# A minibinder against a Corynebacterium universal stress protein

## The starting design and how it sat

The target was a universal stress protein from Corynebacterium, or possibly one domain of it, and the binder was an 80-residue miniprotein. Every structure and binding effect described here was predicted by computation, and none was measured.

Target sequence: MAKEDIVVVAVDGSDASKNAVRWAANTAMKRETPLRIASSYTMPQFLYAEGMVPPKELFDDLQAETLEKIEEARAIAHEVAPELKIGHTVAEGSPIDMLLEMSHDVTMIVMGSRGMGGLSGMVMGSVSASVVSHASCPVVVVREDNHVTDSTKYGPVVVGVDGSEVSQK

Starting design: HHHNRWYALYIEGNEIIIRDENGNLVFRQVYTEEEFENLTVDELFDAIKAQAGDQLSDSEIRAIAEAAIAFMDAILAARQ

Co-folded model of the target and the binder:
């Protein structure tokens, strides 16, 4: 089965992910594809270490918080592209695992990364670095400050590509 | 174990610059204002292939070109 022509944007409620939503919505609109907003939540680590069953209220609260972030992102995307078809995915667990699994079924993943400012200009968090390195589709990483500058210099935008068929020696 | 390569895309004025993950230049092209505003994925694909076709597969070049045009479009939209 062929991959769906869908742009996925990963969100966590941060300013960087909101900027990535604007980028992804504009891209999906111009490519005439749907947008899918993906987010995940993680149970506190001590529950897994102790073999405990998480309280239902904690699960419900985490899921609700995640859905709130998705609805904020949906609103941002609709400001950019009012007629865009927007779906969502909520997962429990690692955002890396969620995105790597989705990368087998979709044509592009967009993520935000906090900008560090200053001379280096580019810091990828561990999630985006891992997804860029291992995803089975192109991954675009957009910095928080990519679109706000008084200069003619923009970037970087990072794109991860699968080199498995060509560059291996 | 699977490991992708990644590329950093920069736009400086009407110049598109692509560097690999080690910082090495892969592609650099200056465009006129009219060329930049009308640049298509296919045109950028061809330009990247001409400079780096021995380093990158066609599928890699396509993905990079698509991301670069999307980046350019976002910049042009923000100037409005």
């Amino acid at each position: 089965m062929a991959k769906e022509d869908i742009v996925v944007v990963a969100v966590d409620g941060s300013d960087a992910s909101k900027n990535a939503v604007r980028w992804a919505a504009n891209t999906a609109m111009k490519r005439e594809t749907p947008l899918r907003i993906a987010s995940s939540y993680t149970m506190p680590q001590f529950l897994y270490a102790e073999g405990m069953v998480p309280p239902k209220e904690l699960f419900d609260d985490l899921q609700a918080e995640t859905l709130e972030k998705i609805e904020e992102a949906r609103a941002i995307a609709h400001e950019v592209a009012p007629e865009l078809k927007i779906g969502h995915t909520v997962a429990e667990g690692s955002p890396i695992d969620m995105l790597l699994e989705m990368s087998h079924d979709v044509t592009m993943i967009v993520m935000g990364s906090r900008g560090m400012g200053g001379l280096s200009g580019m810091v990828m968090g561990s999630v985006s670095a891992s997804v860029v390195s291992h995803a089975s589709c192109p991954v675009v990483v957009v910095r928080e400050d990519n679109h706000v500058t008084d200069s003619t210099k923009y970037g970087p935008v990072v794109v991860g590509v699968d080199g498995s068929e060509v560059s291996q020696k | 174990h699977h490991h992708n390569r990644w590329y950093a895309l920069y736009i400086e004025g009407n110049e598109i610059i692509i560097r690999d993950e080690n910082g090495n230049l892969v592609f650099r092209q200056v465009y006129t204002e009219e060329e930049f505003e009308n640049l298509t994925v296919d045109e950028l694909f061809d330009a990247i292939k001409a400079q780096a076709g021995d380093q990158l597969s066609d599928s890699e070049i396509r993905a990079i070109a698509e991301a670069a045009i999307a980046f350019m479009d976002a910049i042009l939209a923000a100037r409005q």

The binder's first strand ran alongside the target, with R5, Y7, L9, I11 and the following loop residue G13 making backbone hydrogen bonds to target V161, V159, V157, Y154 and T152, respectively. Just ahead of that strand, binder N4 reached the target backbone around V132, while binder W6 lay against target M124, V132 and V158. The binder's third helix covered the neighboring surface, including target W23, K30, R31, P138 and Y154.

Each mutant was built from the best design at that point, called the parent sequence, and compared with it. All substitutions were in the binder.

## The N-terminal loop and the end of the third helix

N4Q was predicted to be tolerated, with little change in binding, and the parent sequence stayed as it was. In the loop before the first strand, the asparagine had hydrogen-bonded to the backbone of target V132 and A135. Glutamine kept the bond to V132, exchanged A135 for C137, and preserved the main-chain bond to target S133. The target backbone apparently offered suitable partners for an amide of either length.

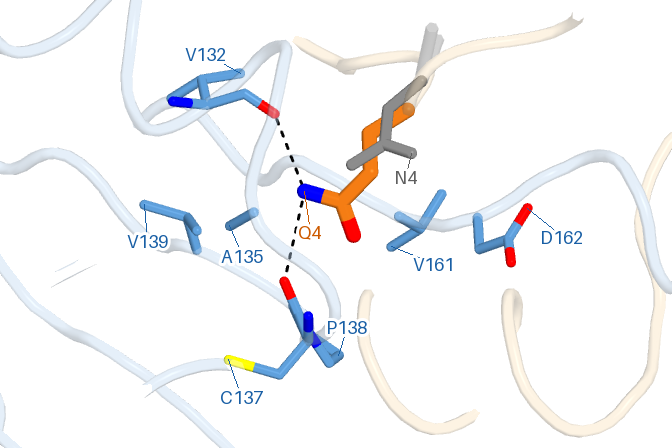
N4Q is shown near target V132, A135, C137 and V161, with the old side chain in gray, the new one in orange and target residues in blue. Dashes in these pictures mark polar contacts in a single prediction; the description keeps to bonds found in a majority of the models.

I75V was predicted to bind more tightly and became the parent sequence. Both isoleucine and valine at this position, late in the third helix, rested against target Y154. The smaller side chain may have fitted more comfortably beside the ring, but the unchanged contacts did not explain the gain.

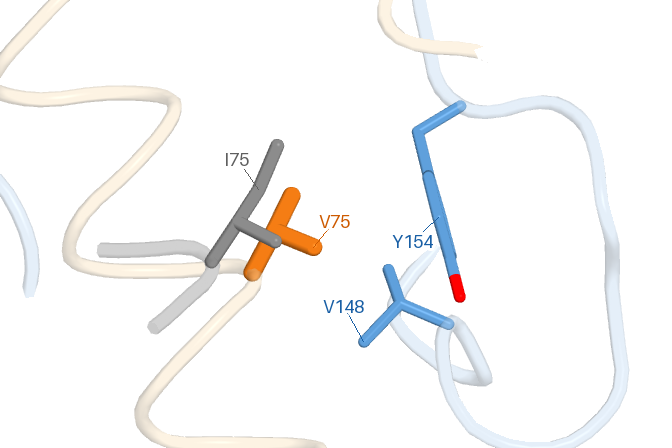
I75V is shown beside target V148 and Y154.

Y7F+A77L+A78E was computed to be favorable, and all three substitutions were carried forward. On the strand, F7 kept the tyrosine's backbone bond to target V159 and its contact with V161, so the hydroxyl seemed dispensable. Neither alanine nor leucine at binder position 77 made lasting contact with the target. Near the helix tip, A78 had only grazed target T149, whereas E78 formed a hydrogen bond to target H147. That bond was a plausible source of the gain, although no substitution was tested separately.

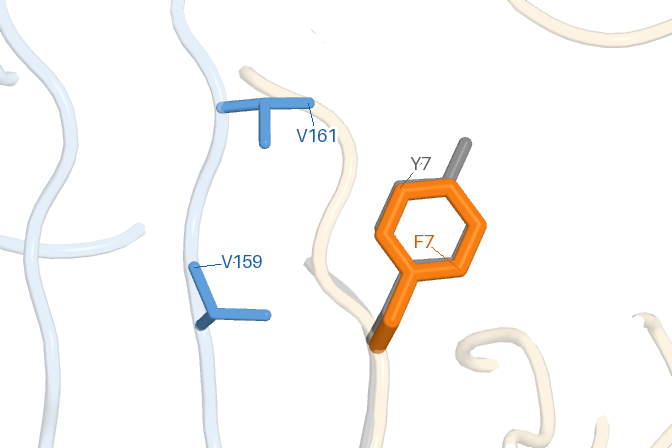
Y7F is shown with target V159 and V161.

## The start of the third helix and the adjacent strand

S59G made no appreciable difference to predicted binding and was not kept. Neither residue engaged the target consistently from this position early in the third helix. Glycine usually destabilizes helices, but any such cost did not show in the outcome.

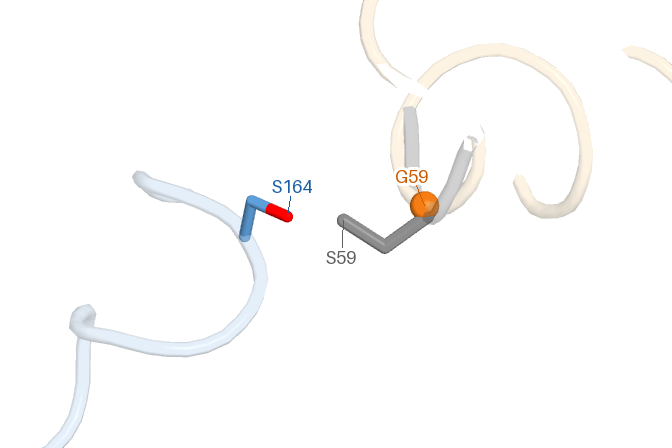
S59G is shown near target S164.

F7I was predicted to bind far more weakly. The backbone bond to target V159 survived, but the side chain now leaned on V159 instead of V161. Binder R5 and I64 picked up contact with V161, while binder A67 lost its contact with V159. Since both tyrosine and phenylalanine had reached V161, a broad aromatic ring probably filled this space in a way that the shorter, branched isoleucine could not.

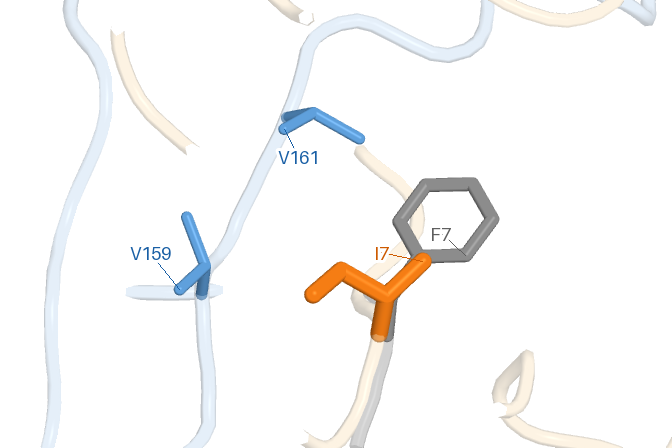
F7I is shown with target V159 and V161.

For S57T, the prediction was essentially neutral, and the parent sequence was retained. The serine, in the loop leading into the third helix, had no persistent partner on the target. Threonine touched target S167, but this peripheral contact brought no evident benefit.

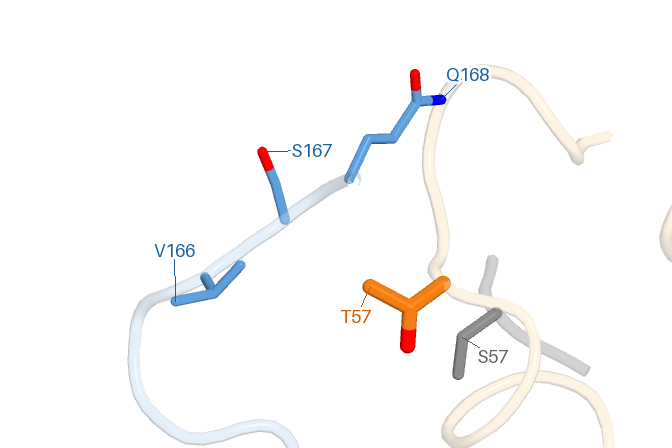
S57T is shown near target V166, S167 and Q168.

## The strand pairing and its flanking loop

A8I+I11E+E60R was predicted to be severely damaging, and the mutant could not be placed reliably on the target. In the parent sequence, strand residue A8 had brushed target P156 and V157, I11 had both paired with and leaned against target Y154, and helix residue E60 had touched target V161. Replacing the hydrophobic I11 with a charge could have disrupted one end of the pairing. Added bulk at position 8 or charge reversal at position 60 could also have contributed.

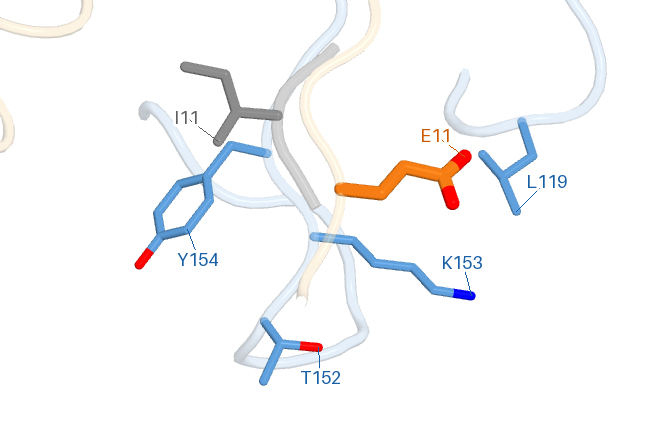
I11E is shown near target T152, K153 and Y154, with the mutant overlaid on the parent sequence's pose.

N4D was predicted to bind much worse, leaving no dependable model of the complex. Aspartate is nearly the same shape as asparagine, but it is negatively charged and lacks the amide NH2 that can donate hydrogen bonds. It probably could not satisfy the backbone carbonyls of target V132 and A135. Together with the tolerance of glutamine, this suggested that hydrogen-bond donation mattered more here than exact length.

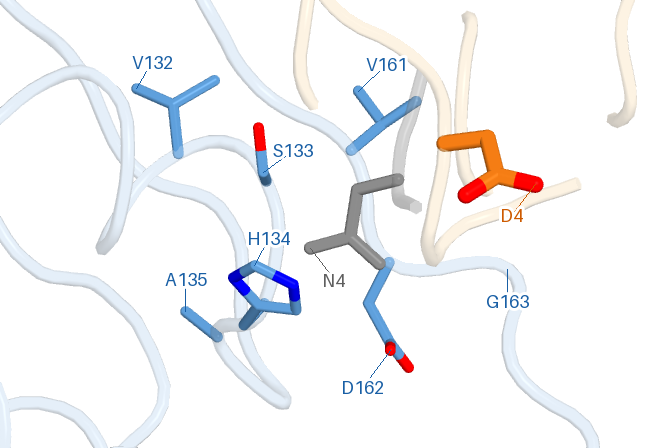
N4D is shown near target V132, S133 and A135, with the mutant superimposed on the parent sequence's pose.

F7D+A8Q+L9K was computed to be highly unfavorable, and no convincing bound arrangement emerged. Binder F7 had covered target V161, A8 had lightly touched target P156 and V157, and L9 had sat against target V157 and V159. The mutant made the middle of the strand polar and charged, a poor chemical match for that row of valines, though the individual effects could not be separated.

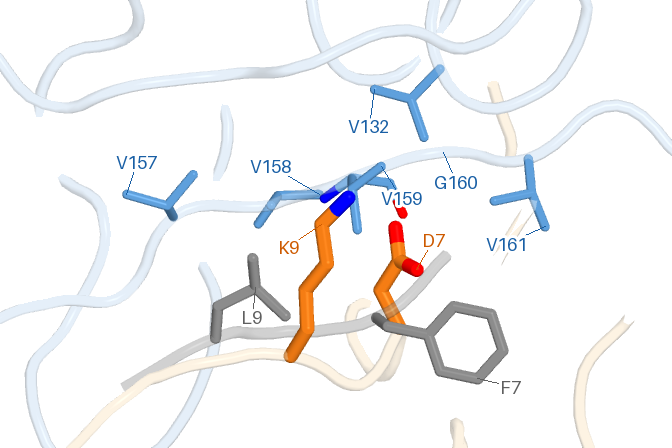
L9K and F7D are shown along target V157 to V161, with the mutant overlaid on the parent sequence's pose.

L9K alone was also predicted to be severely damaging, again without a trustworthy binding mode. The leucine had made a backbone bond to target V157 and nestled against V157 and V159. Lysine could in principle make the same backbone bond, so the likely problem was placing its charge in a hydrophobic seam. This substitution could have been enough to account for the preceding mutant's result.

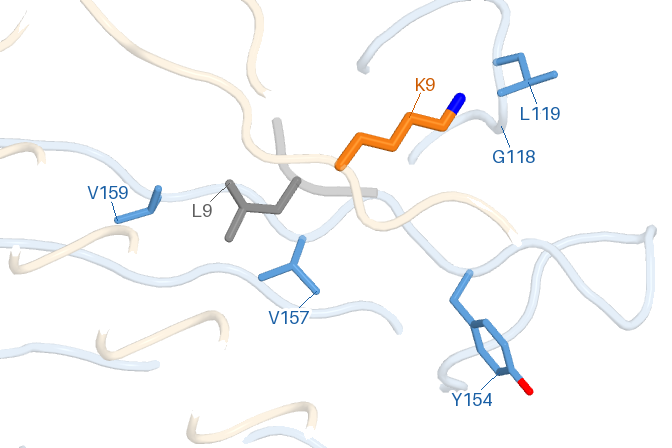
L9K is shown near target Y154, V157 and V159, with the mutant superimposed on the parent sequence's pose.

With N4K+E12K+I64L, binding was predicted to be far weaker, and the binder's position was uncertain. Binder N4 had bonded to the target backbone at V132 and A135, E12 had lain against target K153, and helix residue I64 had only skimmed target V159 and V161. Lysine may have been a poor replacement for the compact amide at position 4, and K12 would have brought a positive charge next to target K153. Neither explanation was isolated, and a role for I64L remained possible.

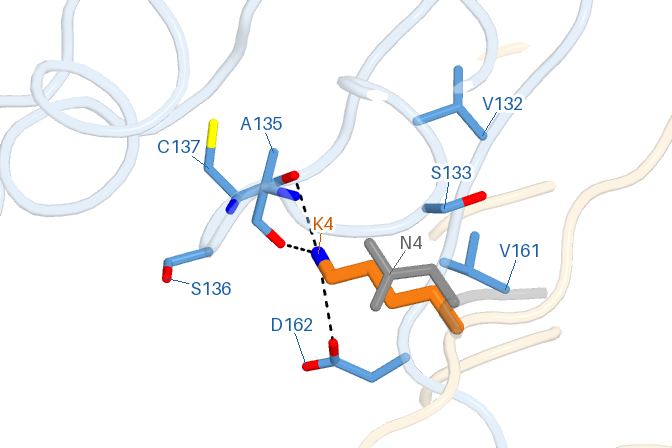
N4K is shown near target V132, S133, A135 and C137.

## The face of the third helix

F71L was predicted to bind much worse than the parent sequence. The phenylalanine had stretched across target W23, Y154, G155 and V157, whereas leucine reached only W23 and V157. Binder I11 also lost its side-chain contact with target Y154. The larger ring therefore seemed to help hold Y154 against both the binder's helix and its strand.

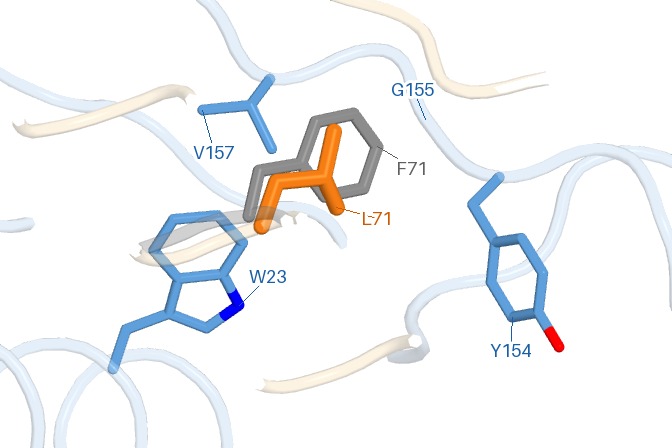
F71L is shown among target W23, Y154, G155 and V157.

A63R was computed to be strongly unfavorable. Like the alanine, the arginine touched target P138, and it gained no hydrogen bond or salt bridge. A long, charged side chain may have crowded a place where the helix approached the target closely, although the contacts themselves gave no clear explanation.

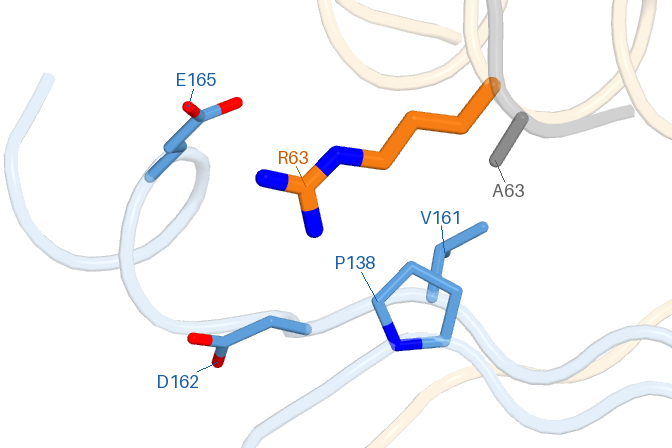
A63R is shown near target P138, V161, D162 and E165.

A74N was predicted to be advantageous, and this mutant became the parent sequence. Where alanine had made only glancing contact with target W23, asparagine hydrogen-bonded to the W23 backbone and to target N26 and T27, and lay against W23 and N26. Its amide, both a donor and an acceptor, appeared well matched to this polar patch on a target helix.

The surroundings adjusted too. Binder D73 gained a hydrogen bond involving backbone with target N26, L77 came to rest on N26, and A63 reached target V161. Binder D73 lost a salt bridge to target K30, and F71 lost contact with target W23 and G155 while keeping Y154 and V157. The new interactions apparently outweighed those losses.

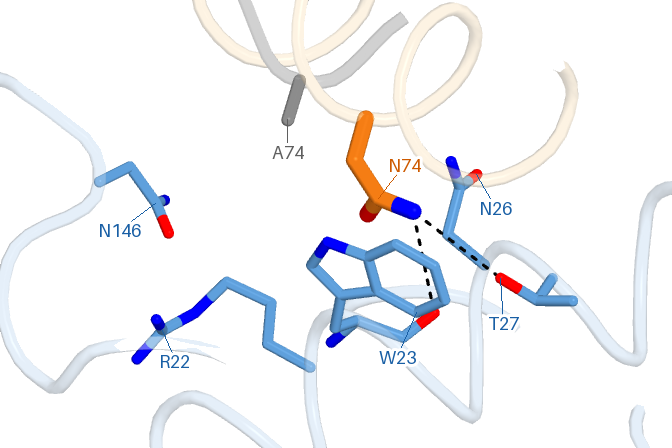
A74N is shown with target W23, N26 and T27.

## The ends of the strand and the edges of the helix

R5K left predicted binding about where it had been and was not adopted. Both residues made the same backbone hydrogen bond to target V161 at the start of the strand. That bond did not involve the side chain, which probably explained why either long, basic residue served.

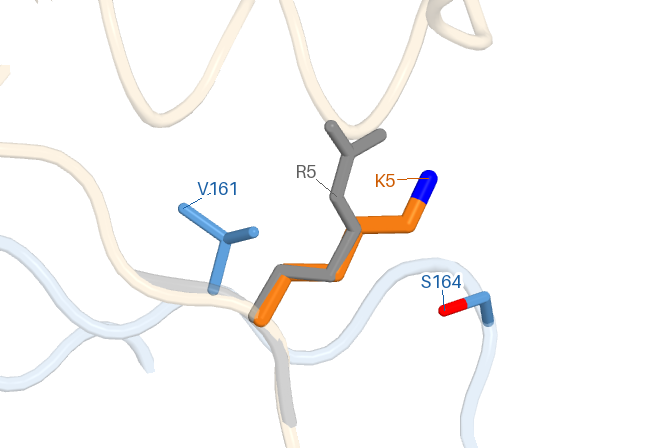
R5K is shown beside target V161 and S164.

E60H+A70P+E78I was predicted to be very damaging. Binder H60 kept contact with target V161 but exchanged G163 for S164, and P70 touched target W23 and T27 just as alanine had. Binder I78 lay against target Y154, giving up the glutamate's hydrogen bonds to target N146 and H147. Elsewhere, binder L9 lost its side-chain contact with target V157, D73 its bond to N26, and N74 its bond to the W23 backbone. Proline in mid-helix could have caused this wider disturbance, but the lost glutamate bonds and the change at position 60 were also possible contributors.

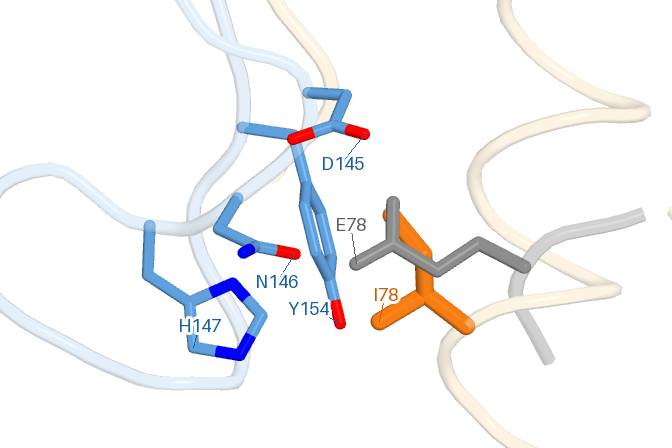
E78I is shown near target N146, H147 and Y154.

The W6F+L9K+Y10K mutant was predicted to bind far more weakly and had no well-defined position on the target. Along the strand, binder W6 had covered target M124, V132 and V158, L9 had met target V157 and V159, and Y10 had rested on target P156. The smaller ring at position 6 and the charge at position 10 might have reduced hydrophobic coverage. Because L9K had been so disruptive by itself, however, the result said little about either.

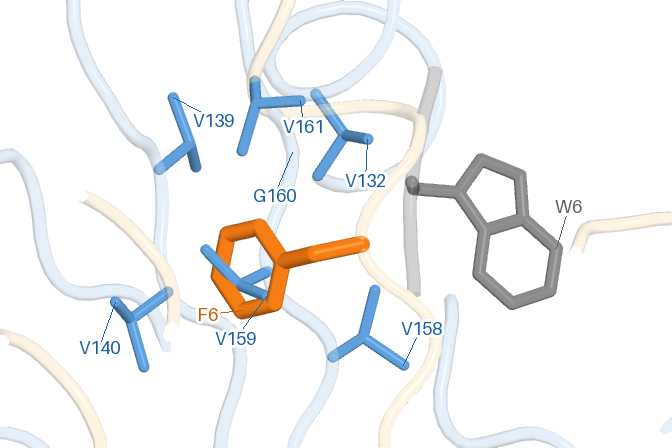
W6F is shown near target V132, V140 and V158, with the mutant overlaid on the parent sequence's pose.

E66N was predicted to be tolerated, with no clear gain or loss, so the parent sequence kept its glutamate. That residue, on the third helix, had formed a salt bridge with target R31, which the shorter, neutral asparagine scarcely reached. The bridge seemed to contribute little, as is common for charge pairs exposed to water.

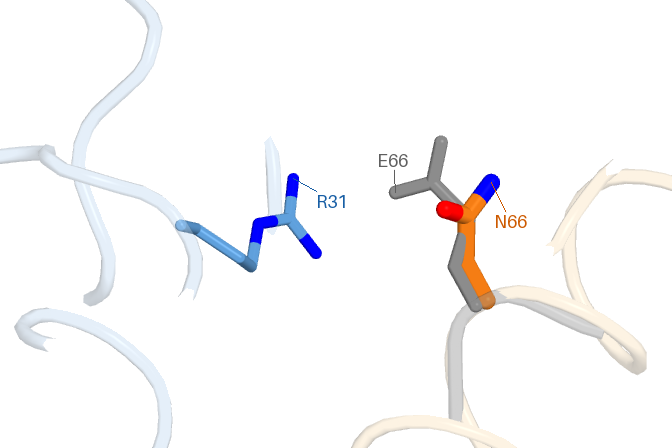
E66N is shown with target R31.

## What this target wants from a binder

The best design overall carried Y7F+A74N+I75V+A77L+A78E. It was predicted to bind far better than the starting design, and its interface was modelled with confidence.

Final design: HHHNRWFALYIEGNEIIIRDENGNLVFRQVYTEEEFENLTVDELFDAIKAQAGDQLSDSEIRAIAEAAIAFMDNVLLERQ

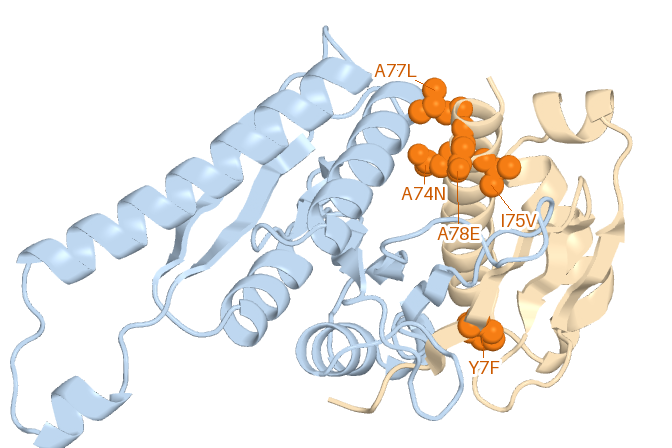
The final complex is shown with the target in pale blue, the binder in pale orange and the side chains that differ from the starting design as orange spheres.

The predictions favored a binder strand paired with the target from T152 to V161, with hydrophobic side chains covering the target's valines. Binder position 7 suited an aromatic ring against target V161, and position 9 suited leucine against target V157 and V159. Binder W6, Y10 and I11 extended this surface, but were changed only in combinations. Ahead of the strand, position 4 favored a neutral amide, asparagine or glutamine, able to donate hydrogen bonds to the target backbone.

On the third helix, the predictions favored alanine over arginine at position 63, phenylalanine at 71 and valine at 75 against target Y154, and asparagine at 74 bonding to target W23, N26 and T27. Glutamate at 78 reached target N146 and H147, though its benefit was never isolated. Binder positions 5, 57, 59 and 66 accepted the substitutions tried.

The clearest things to avoid, by these predictions, were aspartate at position 4, lysine at 9, a long charged residue at 63, and smaller aliphatic replacements for the rings at 7 and 71. Charge at position 11 and proline at 70 were also suspect, but only on the evidence of combined mutants.